# Fitting a nanobody to a gammaproteobacterial orphan protein

The target was an orphan protein from Gammaproteobacteria: MASDPDKLLKQHPGLTHSELQKVTSHVQREKDEWFLNTVMIEGHSVPFKFKRKKAYKSLTDARVNLTYYPEVETVAGFKVEIMHVVRIKKS

The starting binder was a nanobody (VHH) of 122 residues: EVQVVESGGGLVQPGGSLRLSCAASGFSFSDDNVFVGWYRQAPGNQHERVAIIASEEHKHYPDSVKGRFTISRDNAKNTGYLQMNSLKSEDTAVYYCATIVILSGSGLEAYWGQGTQVTVSS

Modelled complex:
Amino acid sequence: MASDPDKLLKQHPGLTHSELQKVTSHVQREKDEWFLNTVMIEGHSVPFKFKRKKAYKSLTDARVNLTYYPEVETVAGFKVEIMHVVRIKKS
Amino acid sequence: EVQVVESGGGLVQPGGSLRLSCAASGFSFSDDNVFVGWYRQAPGNQHERVAIIASEEHKHYPDSVKGRFTISRDNAKNTGYLQMNSLKSEDTAVYYCATIVILSGSGLEAYWGQGTQVTVSS
């Protein structure tokens, strides 16, 4: 039943946390006073994206702990999966 | 025992505002390992995450509520908040708070409240 409270209390929050993940590339660009970050993580085929008010020093080759959820972007009319990063920190 | 209790729901006219609270006990909030999320479910629909906060510098919202809802937290009070402005009839739902604890090396554990009803009606 869609409204069963016990089932709601056991539902996953839709977040994934991963530790000691290796960043294989980090691209950062500035737009509208935000810094838009895209990192590729070893073992993952989709990009991990986040934005910050300040420039992030390159994370390439660093190990990071991150919390994220999947999101669908539209790129040139196509839907592609990315990971939206809620929090990322060097390990 | 971890407990999570929502409050602040109610009946409000379109364009109105409500502030929801999410009081947690049994562990301490930290910007390092605790997230607060607000979720909603209308009858016949799946859960929708409407806000999540890791810290005051890291908040996220879907397009459906962006600009109208603001999540915040007070770690000293072990409490999360959702300020809901410019409410619309489609915001009518039961709102649930989840406190989400990162476990070292083993993932996430989520603690859910029982929900608070928000009804937006003329």

Residues are numbered sequentially along each chain, not by an antibody scheme. All structures and effects described here were predicted computationally, and none was measured in an experiment.

The site had two main parts. One ran from the target's helical Q11 through a loop bearing P13 and L15 into a strand bearing H17. The binder surrounded target P13 with Y39, R49, I100, A110 and W112, and laid I102 and L108 of CDR3 against target H17. The other part was a set of target strands presenting R52, T67, Y69, H84, V86 and R87, met by binder residues including F35 in CDR1 and H58 and H60 in CDR2.

## The three CDRs at the site

The first candidate carried F35->S in CDR1 and was expected to reduce affinity. The phenylalanine had rested against target T67, V86 and R87, whereas the serine variant could not be placed reliably on the target. A small polar side chain probably left too much of this patch uncovered. The starting sequence remained the working design.

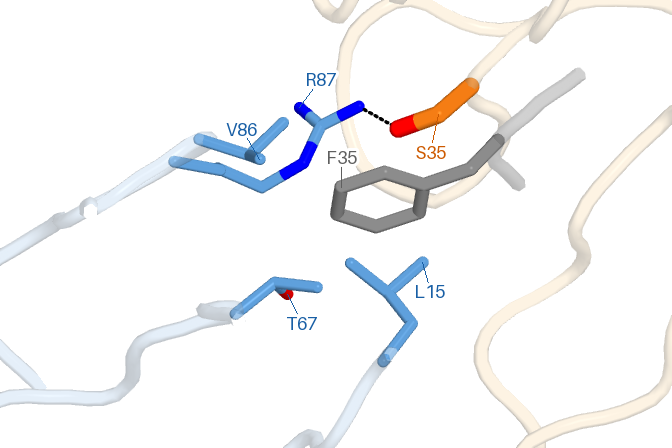
F35->S is shown near target L15, T67, V86 and R87, with the old side chain in gray, the new one in orange and target residues in blue. Dashes in these pictures mark polar contacts in a single prediction; the text follows the consensus of the predictions, so the two can differ.

Pairing I52->L with H60->L in CDR2 left predicted affinity about the same. Binder L52 kept the contact with target L15 and added V86, while L60 stayed against target H84 and V86 but gave up the histidine's hydrogen bond to H84. In CDR3, G107 gained a backbone hydrogen bond with target H17, and L108 reached target P13. Gains and losses may have cancelled, and neither mutation was kept.

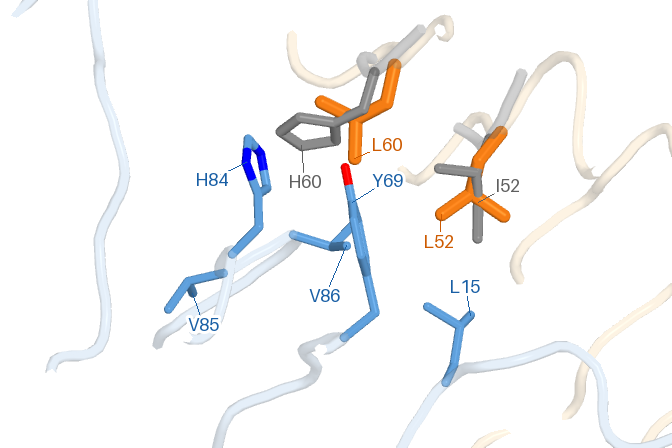
I52->L and H60->L are shown with target L15, Y69, H84 and V86.

L103->R in CDR3 was expected to make little difference. The leucine had no consistent partner, and the arginine only grazed target H17 and E19, forming no salt bridge with the glutamate. This position seemed to lie at the margin of the interface, and the working design stayed as it was.

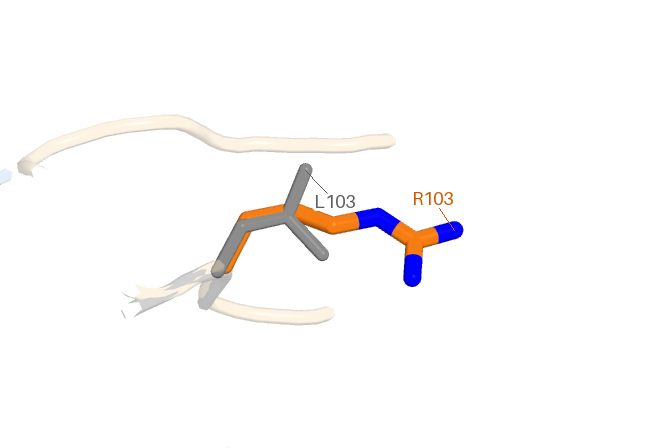
L103->R is shown with no target residue close enough to draw.

## CDR2 beside target V86, and the rim of the interface

The combination of H58->N in CDR2 and G107->R in CDR3 was expected to enhance affinity greatly. H58 had leaned on target R52 and hydrogen-bonded to it; N58 bonded instead to the backbone of target V86. R107 brushed target H17, where glycine had made no lasting contact, and binder W112 lost its hydrogen bond to the backbone of target Q11. A compact polar residue plausibly suited the exposed backbone of a strand, although the two mutations' contributions could not be separated. Both entered the working design.

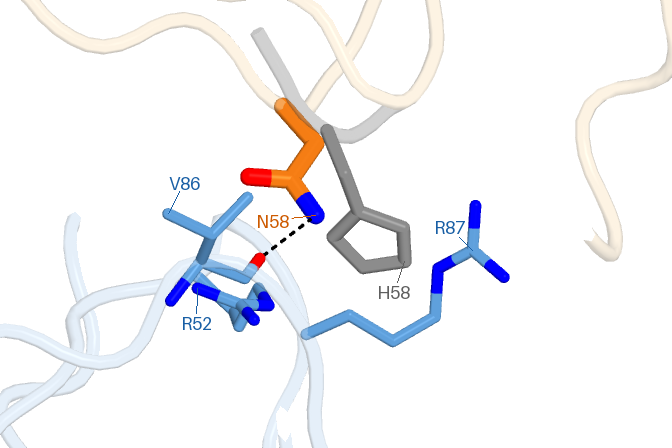
H58->N is shown with target R52, V86 and R87.

D31->E in CDR1, made together with G105->N in CDR3, was expected to hurt. D31 and G105 had lightly touched target R87 and E19, respectively, and neither replacement held a contact. Binder N58 switched its hydrogen bond from the target V86 backbone to R52, and S106 lost its bond to the target E19 backbone. New packing of binder E57 on target K53 and binder H60 on target Y69 apparently did not compensate. The candidate was set aside.

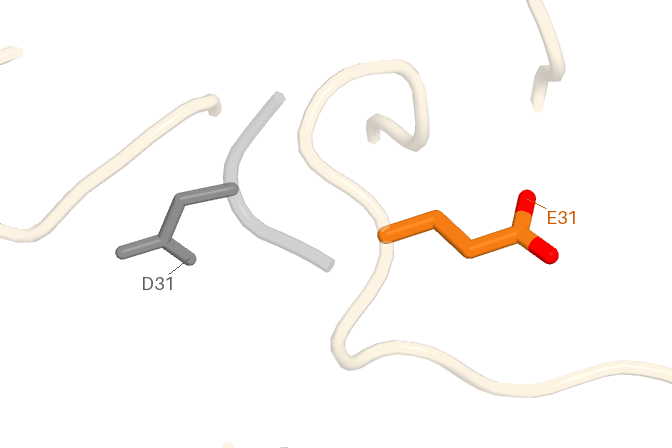
D31->E is shown with the old binder laid onto the new pose and no target residue near enough to draw.

With N33->D in CDR1 and N58->F in CDR2, affinity was expected to fall sharply. D33 just reached target R87, where N33 had lacked a stable partner. F58 lay against target R52, V86 and R87 but forfeited the hydrogen bond to the V86 backbone. Binder D32 also gained a salt bridge to target R87, and H60 a bond to the target V85 backbone. Extra contacts thus did not guarantee a better design, perhaps because the lost bond mattered more. Both mutations were dropped.

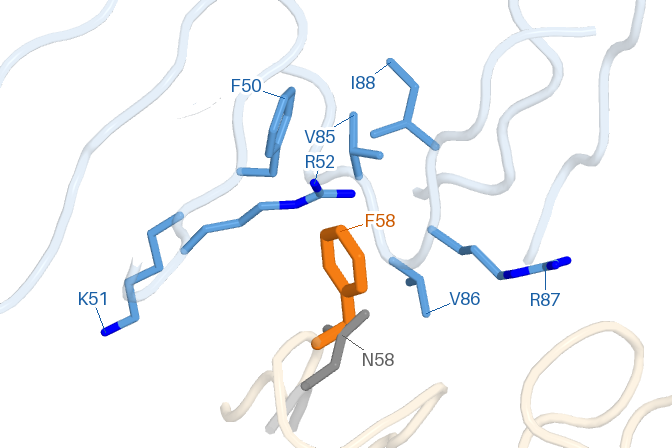
N58->F is shown among target residues including R52, V85, V86 and R87.

The next candidate combined D31->W in CDR1 with S106->H in CDR3 and was expected to hurt badly. D31 had only skimmed target R87, while S106 had hydrogen-bonded to the backbone of target E19. No dependable binding arrangement emerged for the variant, so the cause stayed uncertain, though either larger ring might have crowded the rim. The working design was unchanged.

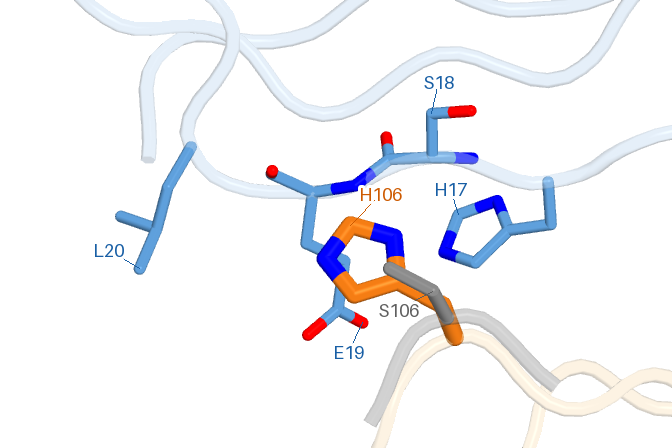
S106->H is shown near target H17, S18 and E19, with the variant laid onto the earlier design's pose.

Two CDR2 mutations, N58->S and H60->L, were together expected to enhance affinity. Serine preserved the hydrogen bond to the target V86 backbone with a smaller side chain. Leucine gave up the histidine's contacts with target H84 and settled against Y69 and V86, an aromatic and an aliphatic residue well suited to a nonpolar partner. H60->L had been part of a neutral pair earlier, so any benefit from it may have depended on its neighbours. S58 and L60 were carried forward.

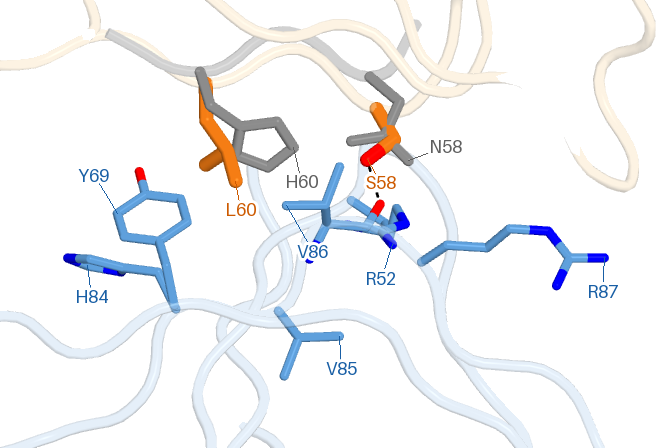
N58->S and H60->L are shown with target R52, Y69, H84 and V86.

## The nonpolar surfaces around target L15 and V86

L60->Q in CDR2 plus L108->T in CDR3 was expected to reduce affinity substantially. Q60 touched target H84 in place of Y69 and V86. T108 kept the leucine's contact with target H17 but lost L15, as did binder I100. Making both leucines polar probably stripped away useful hydrophobic packing, which a new salt bridge between binder D32 and target R87 did not offset. The leucines stayed.

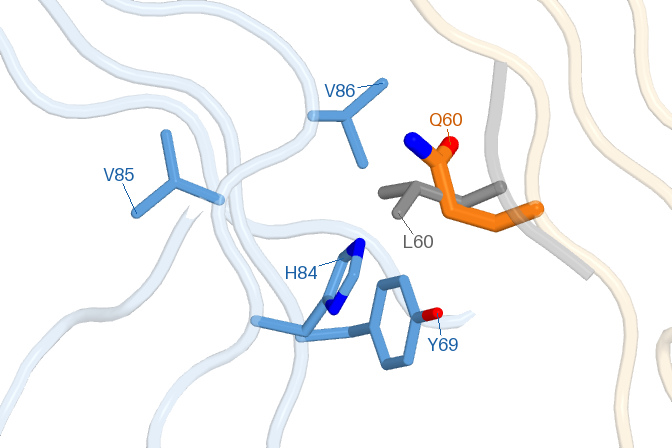
L60->Q is shown with target Y69, H84, V85 and V86.

F35->N in CDR1 and A54->M in CDR2 came next, and were expected to hurt severely. F35 had covered target T67, V86 and R87, with A54 also against V86; the variant had no trustworthy pose. Asparagine may have been too polar for this patch, methionine too long for the space, or both. Neither was retained.

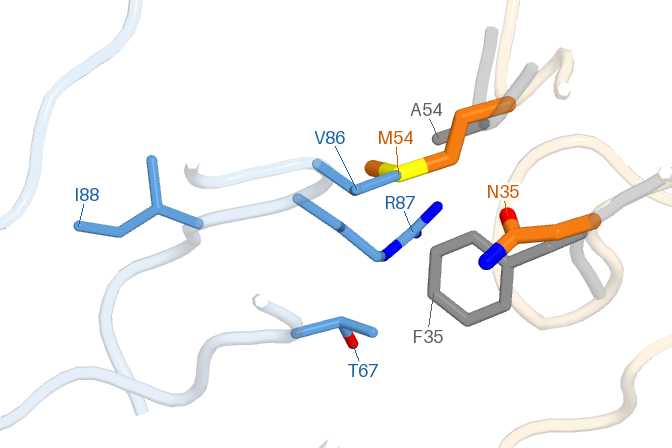
F35->N and A54->M are shown with target T67, V86, R87 and I88.

Within CDR3, I102->P with L108->V was expected to cause a large loss of affinity. I102 had contacted target H17, and L108 both L15 and H17, but the new complex was too uncertain to read contacts from. Proline restricts the backbone and valine has less reach than leucine, so the loop may no longer have fitted along the target. This candidate was discarded.

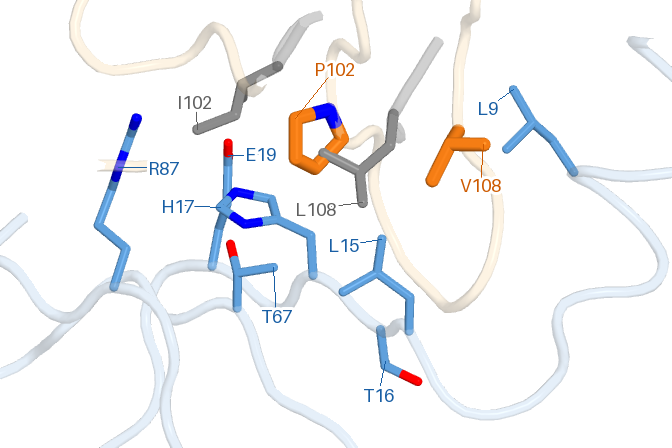
I102->P and L108->V are shown with target residues including L15, T16, H17 and T67.

On its own, A54->V in CDR2 was expected to reduce affinity. Alanine and valine both sat against target V86, so the contacts did not explain the difference. A branched side chain may simply have been awkward in a tight space. The working design kept alanine.

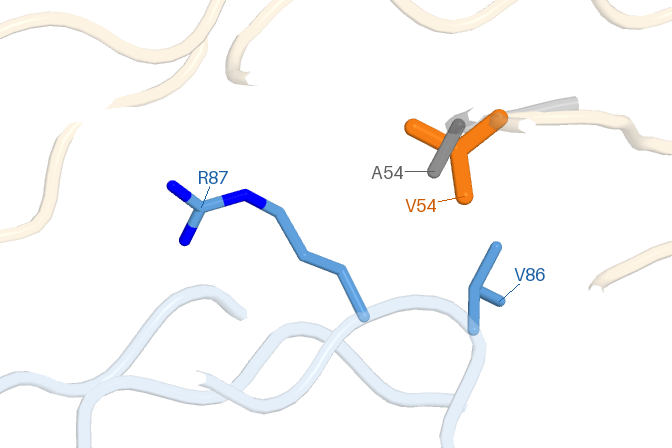
A54->V is shown beside target V86 and R87.

The single mutation S58->F in CDR2 was expected to hurt a great deal. The hydrogen bond to the target V86 backbone disappeared, and the ring rested on target R52, while binder W112 picked up target L9. Here the effect of phenylalanine was isolated. Alongside the histidine, asparagine and serine variants, it suggested that position 58 was better used to bond with the V86 backbone than to lay a ring on R52. Serine was retained.

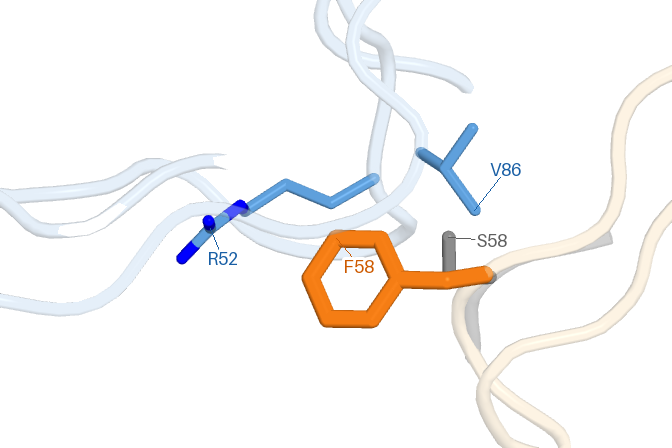
S58->F is shown with target R52 and V86.

## CDR1 near target T67, and CDR3 along target E19

F35->L in CDR1 was expected to help. Leucine maintained the packing against target T67 and V86 and no longer touched R87. Since serine had fared poorly here, the position seemed to need a hydrophobic side chain, with leucine perhaps fitting more comfortably than a rigid aromatic ring. L35 joined the working design.

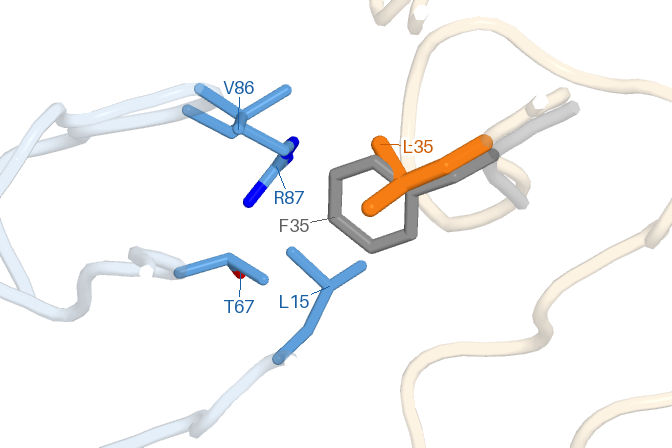
F35->L is shown with target L15, T67, V86 and R87.

The adjacent CDR3 mutations G105->R and S106->D were expected to be roughly neutral. Position 105 still bonded to target E19 through its own backbone, and D106, like serine, bonded to the E19 backbone. The aspartate also brought a negative charge close to that glutamate, a repulsion the arginine may have softened. The pair was not adopted.

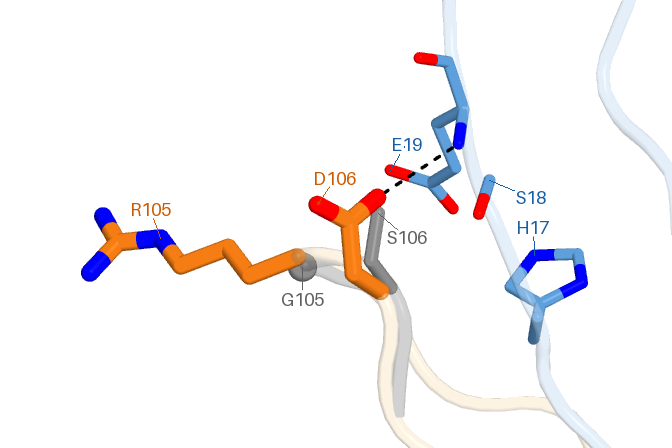
G105->R and S106->D are shown with target H17, S18 and E19.

A candidate bearing D32->A in CDR1 and G105->Y in CDR3 was expected to reduce affinity steeply. D32 and G105 had made backbone hydrogen bonds to target R87 and E19, respectively, and the variant could not be positioned with confidence. Such bonds need no particular side chain, so the old contacts offered no direct explanation. Lost negative charge near target R87, or an altered loop shape, might have been responsible. Neither mutation was kept.

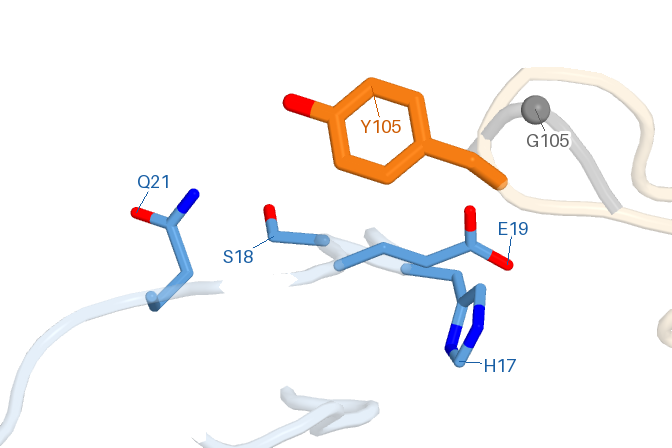
G105->Y is shown near target H17, S18, E19 and Q21, with the variant laid onto the earlier design's pose.

L35->F in CDR1, coupled with R107->I in CDR3, was expected to hurt considerably. Phenylalanine again reached target R87 as well as T67 and V86, while I107 lost the arginine's faint contact with target H17. Binder G105 and S106 both lost their bonds to target E19, with S106 shifting to the H17 backbone, and framework H47 left target L9. The drop was larger than the earlier gain from F35->L, hinting that R107 helped hold CDR3 in position. L35 and R107 remained.

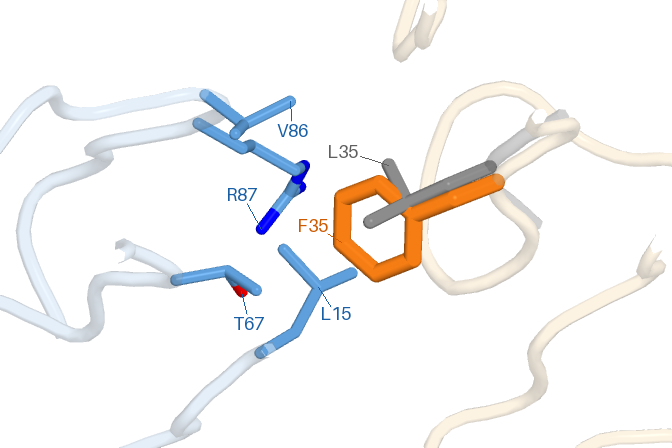
L35->F is shown with target L15, T67, V86 and R87.

## The whole interface

The best design overall differed from the start by F35->L, H58->S, H60->L and G107->R. Its interface was modelled with confidence, and it was expected to bind far more strongly than the starting nanobody.

Its sequence was: EVQVVESGGGLVQPGGSLRLSCAASGFSFSDDNVLVGWYRQAPGNQHERVAIIASEESKLYPDSVKGRFTISRDNAKNTGYLQMNSLKSEDTAVYYCATIVILSGSRLEAYWGQGTQVTVSS

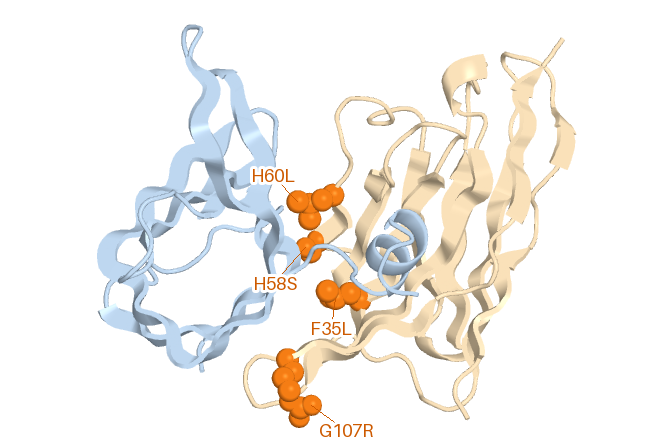
The whole final complex is shown with the target in pale blue, the binder in pale orange and the side chains that differ from the start as orange spheres.

The predictions favored a binder that surrounded target V86 with modestly sized nonpolar side chains: L35 toward target T67, I52 toward target L15, L60 toward target Y69, and a small alanine at 54. Beside them, position 58 did best with a short polar residue, serine or asparagine, hydrogen-bonded to the target V86 backbone.

On the other part of the site, the favored design kept I100, I102 and L108 against the target's stretch from P13 to H17, with positions 105 and 106 bonded to target E19 and arginine at 107. Framework Y39, R49 and W112 held target P13, though they were never varied.

The predictions argued against a small polar residue at binder position 35, extra bulk at 54 and phenylalanine at 58. With less certainty, because the mutations came in pairs, they also disfavored polar replacements for L60 and L108, proline at 102 or valine at 108, and bulky rings at 31, 105 or 106.